# A nanobody against the F subunit of a V/A-type ATPase

A protein surface crowded with charged and polar side chains is already well served by water. A binder must repay the cost of displacing that water, and where acids and bases lie side by side, a charge that attracts one can repel the next. Such a site is found on subunit F of a V/A-type H+/Na+-transporting ATPase from Bacillota, approached here by a 121-residue nanobody.

Target sequence: MAHKIGVIGDKYSVMPFKLFGFDVRYGMSARQIRDSIEQMADNDYGVIFITEQASEQVTETIDRYKSKMKPAIILIPSHDGTKGIGKKAVQENVEKAIGQNIL

Starting nanobody: DVQLVESGGGLVQAGGSLRLSCAASGFTIRDSSTYWGRQAPGKGREWVSDISPRRGITYYASSVKGRFTISRDNAKNTLYLQMNNLKPEDTALYYCVKDVLRDGEWLPDVWGQGTQVTVSS

The two are predicted to dock like this:
Amino acid sequence: MAHKIGVIGDKYSVMPFKLFGFDVRYGMSARQIRDSIEQMADNDYGVIFITEQASEQVTETIDRYKSKMKPAIILIPSHDGTKGIGKKAVQENVEKAIGQNIL
Amino acid sequence: DVQLVESGGGLVQAGGSLRLSCAASGFTIRDSSTYWGRQAPGKGREWVSDISPRRGITYYASSVKGRFTISRDNAKNTLYLQMNNLKPEDTALYYCVKDVLRDGEWLPDVWGQGTQVTVSS
Repeated sequence: MAHKIGVIGDKYSVMPFKLFGFDVRYGMSARQIRDSIEQMADNDYGVIFITEQASEQVTETIDRYKSKMKPAIILIPSHDGTKGIGKKAVQENVEKAIGQNIL
Repeated sequence: DVQLVESGGGLVQAGGSLRLSCAASGFTIRDSSTYWGRQAPGKGREWVSDISPRRGITYYASSVKGRFTISRDNAKNTLYLQMNNLKPEDTALYYCVKDVLRDGEWLPDVWGQGTQVTVSS
């Protein structure tokens, strides 16, 4: 049975991952991001992908999980319109990480 | 059926202490995202403190850290806020909130009526 997978970040960057059956979280305040990470950790998620922008608000929370086997917290680039990195690039990076690291 | 009822507010002199209670019914407080907020007269709402579901990790706004302590009694299904060394700027309506996760967002689901705390100088 596949482990549950979470994706945290701004709505534009992470909403498409719902199509892959991933549990997405859009709140961008520090409290909302922290609550998402903690809720997922308490519900046996194997992997949490989080955009770099969102992660910057919760570095202490992310550090708490670095020594733990689950969840694995993996930073991904957020959508950045100034650099031309689109949703497709974010999706491809997540899909590649899933194929190499989770099953 | 889901309710939050705050109590324990009152008038207290600066430097004093109060203990607020938030009694929950219709859901299990240990398994829920709940927090204390406050609203001072003429100001916006301010998050004050929360305690994580199950693991009980506590978090505080910088303005209250070291003076306020959040705790949870799972047997009584009640959230507490111990407020020490109170200051006039702590004067506010204190309320607890239960969040719900809906379509990827944490949103306020249920609000308590609040309990007034007034700190005189």

All structures and outcomes are computed, so every change in binding is a prediction rather than a measurement. Residues are numbered sequentially along each chain, without an antibody numbering scheme. Each trial makes one substitution in the parent, the best design so far.

## Trial 1: I57R

I57, in the binder's CDR2, rests against target R64. Predicted binding after I57R is on par with that of the parent, which is retained. The arginine forms a salt bridge with target E38 but still lies against the positive R64, so attraction and repulsion may roughly cancel.

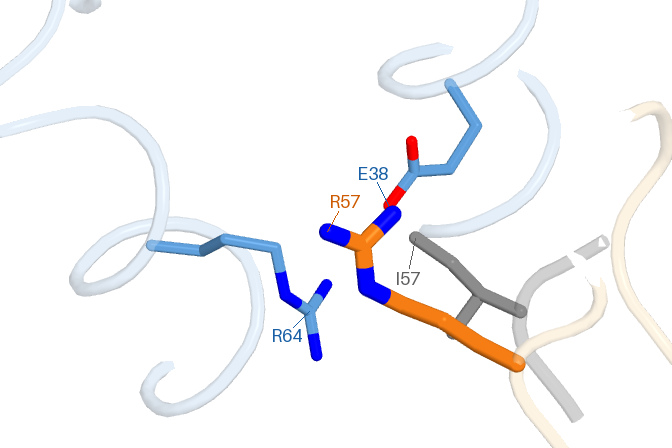
I57R beside target E38 and R64, with the old side chain in gray, the new one in orange and target residues in blue. The close-ups each come from a single predicted structure, whose polar contacts are dashed; the text follows the consensus of the predictions, so the two can differ.

## Trial 2: P53T

P53 in CDR2 only grazes target D42. In predicted binding, the P53T variant is essentially unchanged, and proline stays. Threonine makes a hydrogen bond to D42, which may be worth little more than the bonds to water that it replaces.

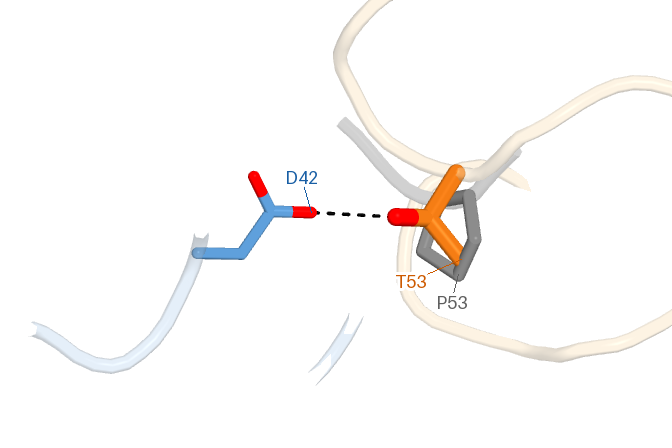
P53T with target D42.

## Trial 3: D103E

D103 in CDR3 forms a salt bridge with target K18. After D103E, the binder is expected to show about the same affinity as the parent, which stands. The longer acid loses the bridge and merely brushes target Y26, while binder R55 gains packing and a backbone hydrogen bond at target A41. Either these changes balance or the bridge contributes little.

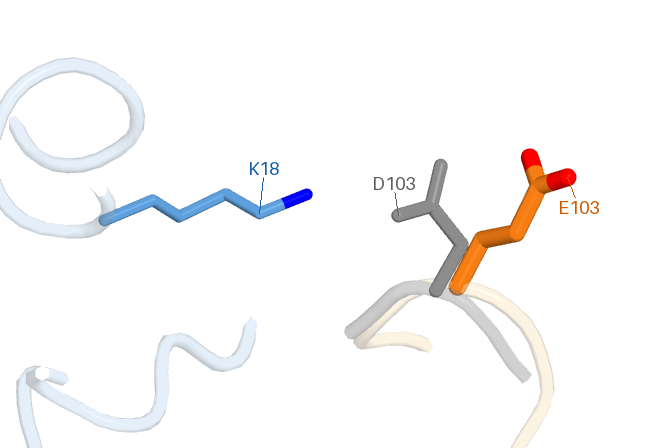
D103E with target K18.

## Trial 4: Y59F

Y59 in CDR2 lies against target R34 and hydrogen-bonds to target E38 and R64. With Y59F, the complex is predicted to form about as readily, and tyrosine is kept. Phenylalanine preserves the R34 packing without the hydrogen bonds, and binder E105 gains a salt bridge to target K11. The hydroxyl appears dispensable in this parent.

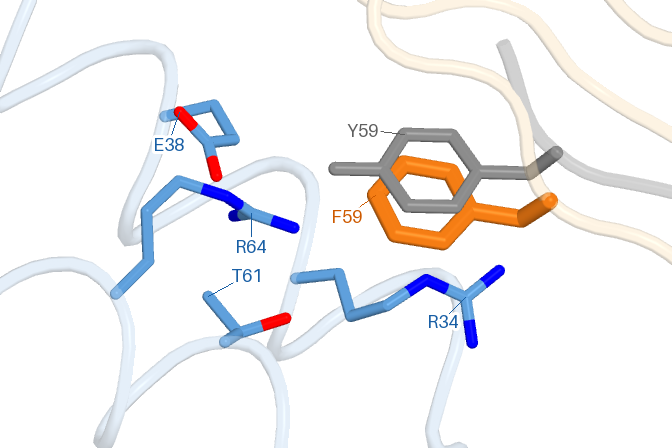
Y59F among target R34, E38, T61 and R64.

## Trial 5: G104D

G104 in CDR3 shares a backbone-to-backbone hydrogen bond with target Y26. Set against the parent, the G104D variant is superior in computed binding, and it becomes the new parent.

Aspartate keeps the backbone bond, packs against target V24 and Y26, and takes over the salt bridge to target K18 from binder D103. Elsewhere, binder R55 engages target A41, and binder E105 hydrogen-bonds to target Q32 as binder W106 loses its packing there. The likely benefit is a side chain that adds both contact surface and a complementary charge where the backbone is already anchored.

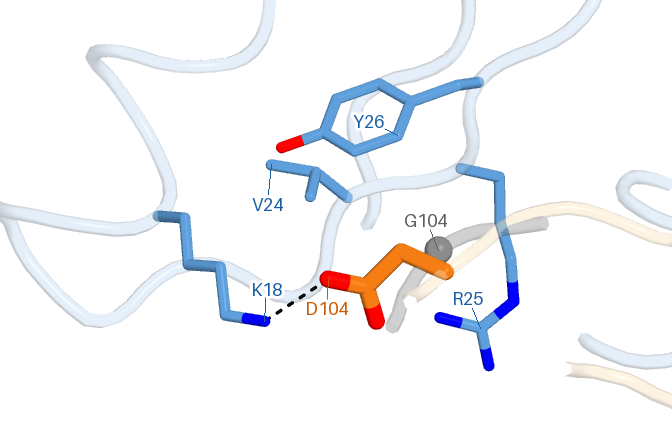
G104D with target K18, V24, R25 and Y26.

## Trial 6: D99S

D99 in CDR3 forms a salt bridge with target R31 but also lies near the negative target D35. Modelled binding after D99S is better than that of the parent, so the parent now carries G104D+D99S.

Serine holds R31 through a hydrogen bond. Binder R55 gains a salt bridge to target E38 while losing packing on target D42, binder Y59 hydrogen-bonds to target T61, and a bridge between binder K65 and target E60 disappears. A neutral hydroxyl probably suits this spot because it can engage the arginine without repelling the neighboring acid.

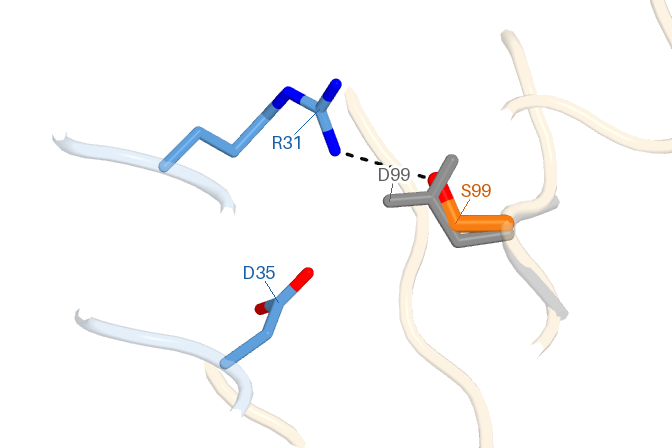
D99S with target R31 and D35.

## Trial 7: Y59Q

Binder Y59 now rests on target R34 and hydrogen-bonds to target T61 and R64. As far as predicted binding goes, the Y59Q variant is impaired, and it is set aside. Glutamine keeps the R34 and T61 contacts but loses R64, while binder K65 regains its bridge to target E60. Since phenylalanine is tolerated in the earlier parent, the missing ring is a likelier cause than the missing hydrogen bond.

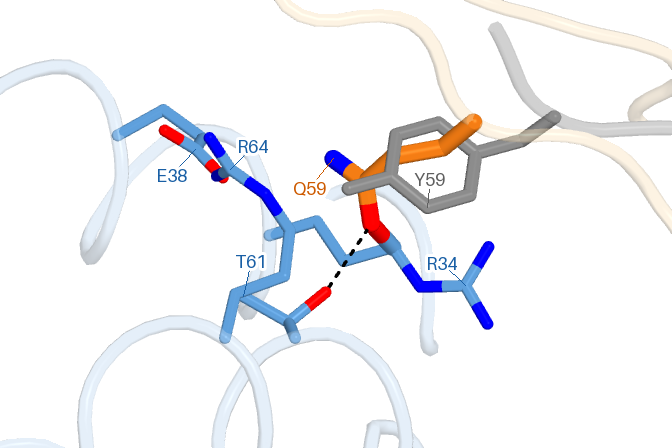
Y59Q among target R34, E38, T61 and R64.

## Trial 8: W106G

W106 in CDR3 covers D35, S36 and Q39 on a target helix, with a hydrogen bond to S36 and a backbone hydrogen bond to target Q32. After W106G, the binder is predicted to suffer a large loss in affinity, and the parent is kept. The variant cannot be placed reliably on the target. Removing the indole presumably takes away a broad packing surface, and glycine may also loosen the loop.

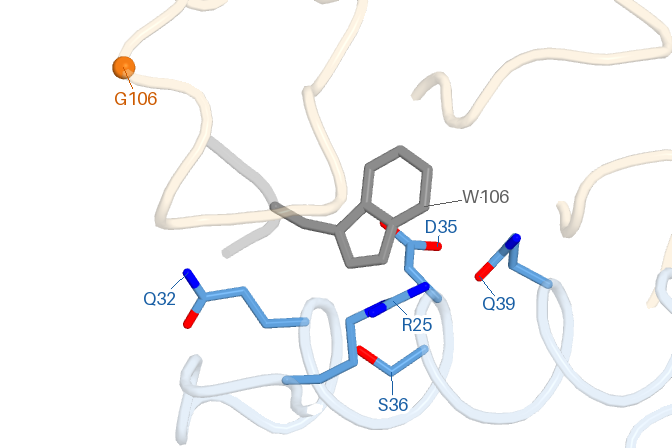
W106G laid onto the parent's pose, with target R25, Q32, D35, S36 and Q39.

## Trial 9: T34S

T34 in CDR1 makes no lasting contact with the target. If the binder undergoes T34S, its complex is expected to form about as readily, leaving the parent in place. Serine makes no consistent contact either, so the lost methyl group seems to matter little for recognition.

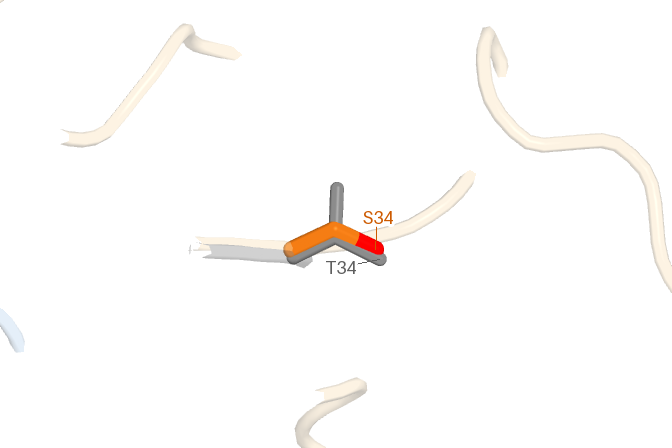
T34S, with no target residue close enough to be drawn.

## Trial 10: E105G

E105 in CDR3 sits against target G27 and hydrogen-bonds to target Q32. Compared with the parent, the E105G variant is far inferior in predicted binding and is dropped. Glycine only skims target Y26, and the contacts of binder R55 with target A41 and binder Y59 with target T61 are lost. These changes in CDR2 suggest that the glutamate helps seat the whole binder, perhaps by steadying CDR3.

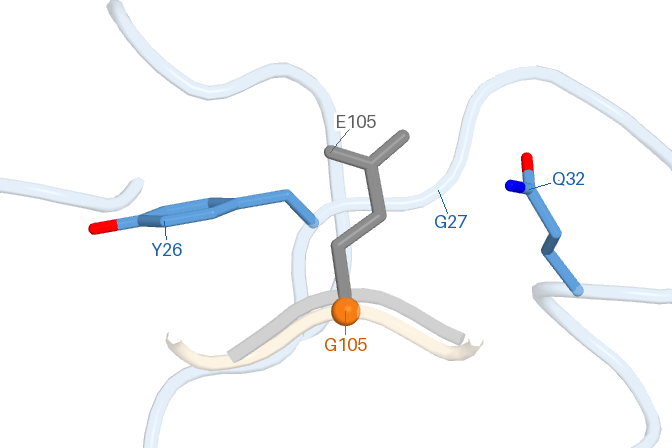
E105G with target Y26, G27 and Q32.

## Trial 11: Y59L

Leucine replaces binder Y59, which touches target R34, T61 and R64. Computed binding after Y59L is far worse than that of the parent, so tyrosine stays. Leucine packs against target A30 and R34 without hydrogen bonds. Binder I57 gains a backbone hydrogen bond to R34, but binder D50 approaches the like-charged target D35 and binder R55 loses its packing on target A41. A branched side chain probably cannot reproduce the fit of a flat ring against arginine.

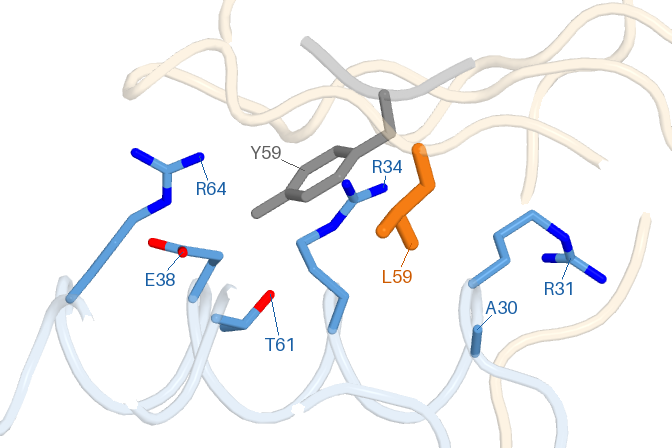
Y59L among target A30, R31, R34, E38, T61 and R64.

## Trial 12: Y35N

Y35 in CDR1 leans on target R31. In terms of modelled binding, the Y35N variant is impaired and is not adopted. Asparagine still touches R31, but binder R55 loses its salt bridge to target E38. The small amide likely offers the arginine less surface than an aromatic ring does.

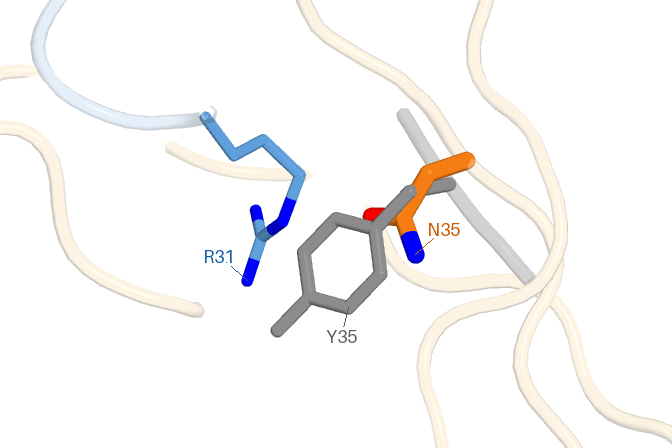
Y35N with target R31.

## Trial 13: Y35D

The same binder tyrosine, lying against target R31, now becomes aspartate. After Y35D, a large loss in affinity is predicted relative to the parent, which is retained.

The new aspartate packs against R31 and forms a salt bridge with it, and binder S33 and D50 also engage that arginine. However, binder S99 loses its bond to R31, binder Y59 its bond to target T61, and binder E105 its packing on target G27. The new ion pairs apparently cannot repay the lost ring and the cost of stripping water from an acid.

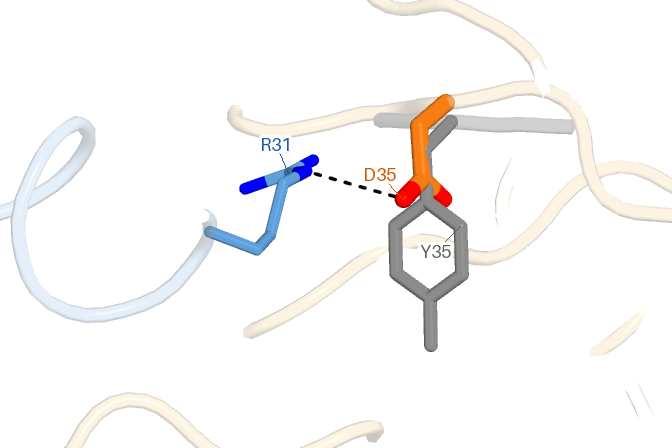
Y35D with target R31.

## Trial 14: D104W

Binder D104 pairs with target K18, packs against target V24 and Y26, and bonds to the Y26 backbone. With D104W, the complex is predicted to form less readily, so aspartate remains. Tryptophan touches the same residues and keeps the backbone bond, but cannot form the salt bridge. Charge therefore seems more useful here than added bulk.

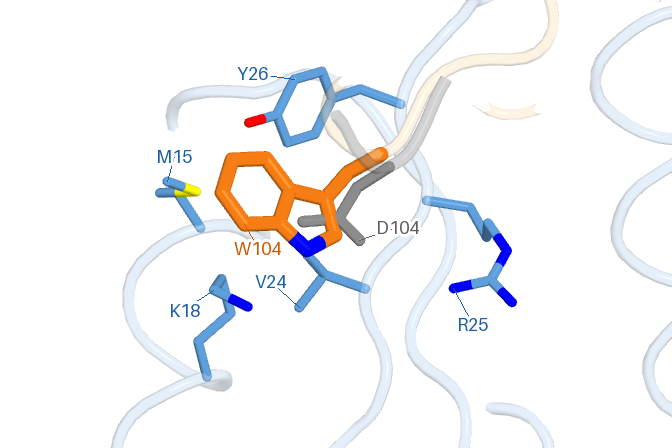
D104W with target M15, K18, V24, R25 and Y26.

## Trial 15: S33K

S33 in CDR1 hydrogen-bonds to target D35. Set beside the parent, the S33K variant is inferior in computed binding and is not carried forward. Lysine lies along target D35, bonds to its backbone and forms a salt bridge with target E38. Binder R55 loses its own E38 bridge and its packing on target A41, while binder Y59 trades its bond to target T61 for packing on E38. The lysine may simply compete for an acid that already has a partner.

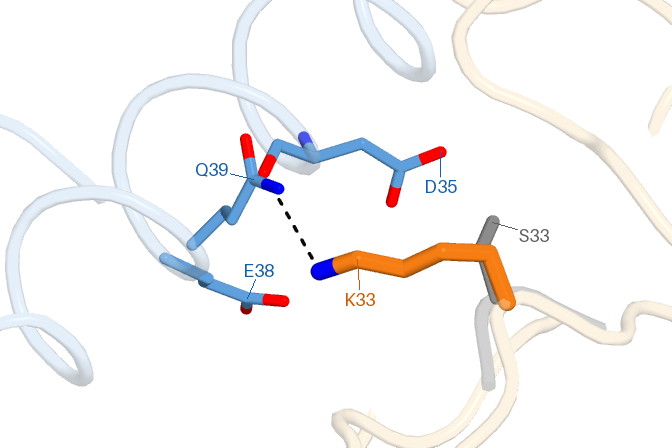
S33K with target D35, E38 and Q39.

## Trial 16: W106V

Valine replaces binder W106, which spans target D35, S36 and Q39. Predicted binding after W106V is worse than that of the parent, which stands. Valine keeps the backbone bond to target Q32 but packs only on D35. New packing by binder I57 and Y59 around target E38 and T61 apparently does not make up for the reduced coverage of the helix.

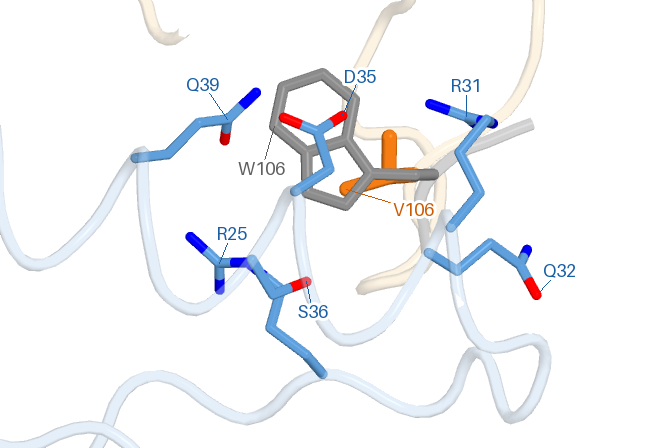
W106V with target R25, R31, Q32, D35, S36 and Q39.

## Trial 17: W106M

Methionine offers a long, flexible chain in place of binder W106 over target D35, S36 and Q39. In expected binding, the W106M variant is impaired, and tryptophan stays. Like valine, methionine retains only the target Q32 backbone bond and D35 packing. Binder Y59 gains packing on target E38, E60 and T61, while binder E105 leaves target G27. Hydrophobic length seems a poor substitute for the indole's breadth and hydrogen bonding.

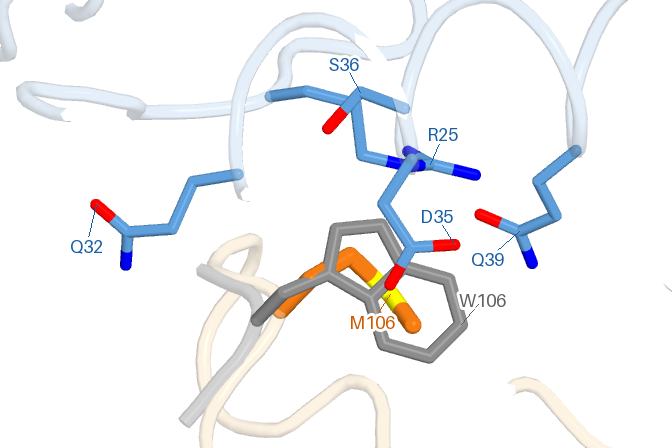
W106M with target R25, Q32, D35, S36 and Q39.

## Trial 18: L101W

L101 in CDR3 rests against R25 on a target strand. After L101W, the binder is expected to lose much affinity relative to the parent, which is kept. No dependable bound arrangement emerges, so contacts cannot explain the result. The indole may be too bulky for the space that leucine fills.

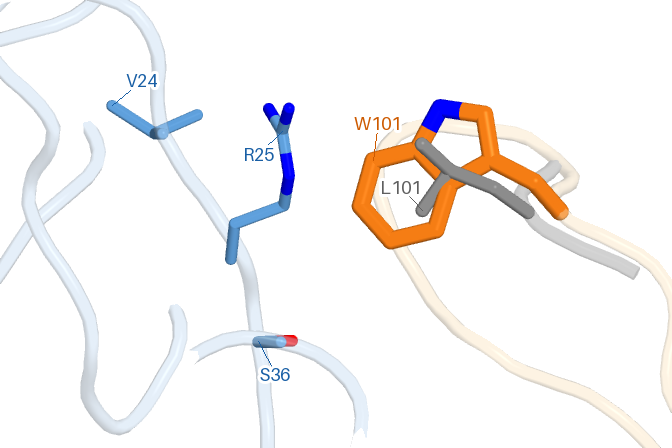
L101W with target V24, R25 and S36.

## Trial 19: W106N

Asparagine places a polar amide where binder W106 meets target Q32, D35, S36 and Q39. If the binder undergoes W106N, its complex is predicted to form far less readily, and the parent remains. As with glycine, the variant's position on the target is uncertain. Taken together, the substitutions here suggest that nonpolar side chains preserve part of tryptophan's role, whereas a small polar one does not.

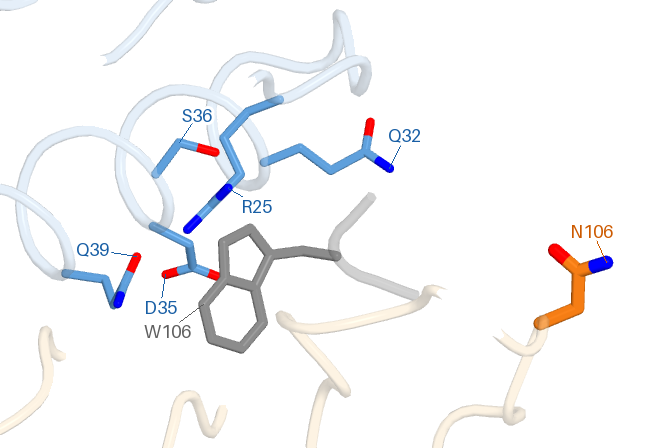
W106N laid onto the parent's pose, with target R25, Q32, D35, S36 and Q39.

## The resulting design: G104D+D99S

The best design overall carries G104D+D99S. Its predicted binding is far better than that of the starting nanobody, although confidence in the modelled interface is only moderate.

Final sequence: DVQLVESGGGLVQAGGSLRLSCAASGFTIRDSSTYWGRQAPGKGREWVSDISPRRGITYYASSVKGRFTISRDNAKNTLYLQMNNLKPEDTALYYCVKSVLRDDEWLPDVWGQGTQVTVSS

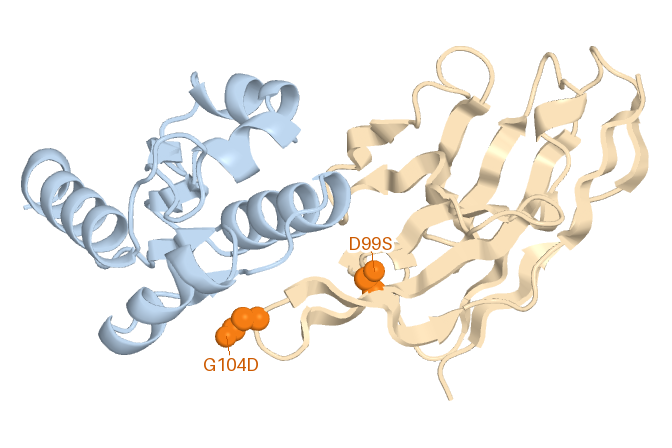
The final complex, with the target in pale blue, the binder in pale orange and the side chains of G104D+D99S as orange spheres.

## What this target wants from a binder

The predictions favor a CDR3 that joins the target's strand and loop at V24 to G27 with the helix running from R31 to Q39. Binder position 104 is best served by aspartate, which reaches target K18 while the backbone pairs with target Y26. Position 99 prefers neutral serine to aspartate beside the opposite charges of target R31 and D35. Leucine at 101, glutamate at 105 and tryptophan at 106 each outperform every replacement tried.

Outside CDR3, the predictions favor aromatic rings at binder positions 35 and 59, against target R31 and R34, and a small hydrogen-bonding side chain at 33. Binder D50 and R55 supply salt bridges in the final model, though neither is tested by substitution. The changes tried at binder positions 34, 53, 57 and 103 make little difference.

The predictions disfavor removing those rings, placing glycine at 105 or 106, putting tryptophan at 101 or 104, and introducing lysine at 33. On this mixed surface a new salt bridge is no assurance of better predicted binding. A charge appears to help when it adds to existing packing and has no like charge close by.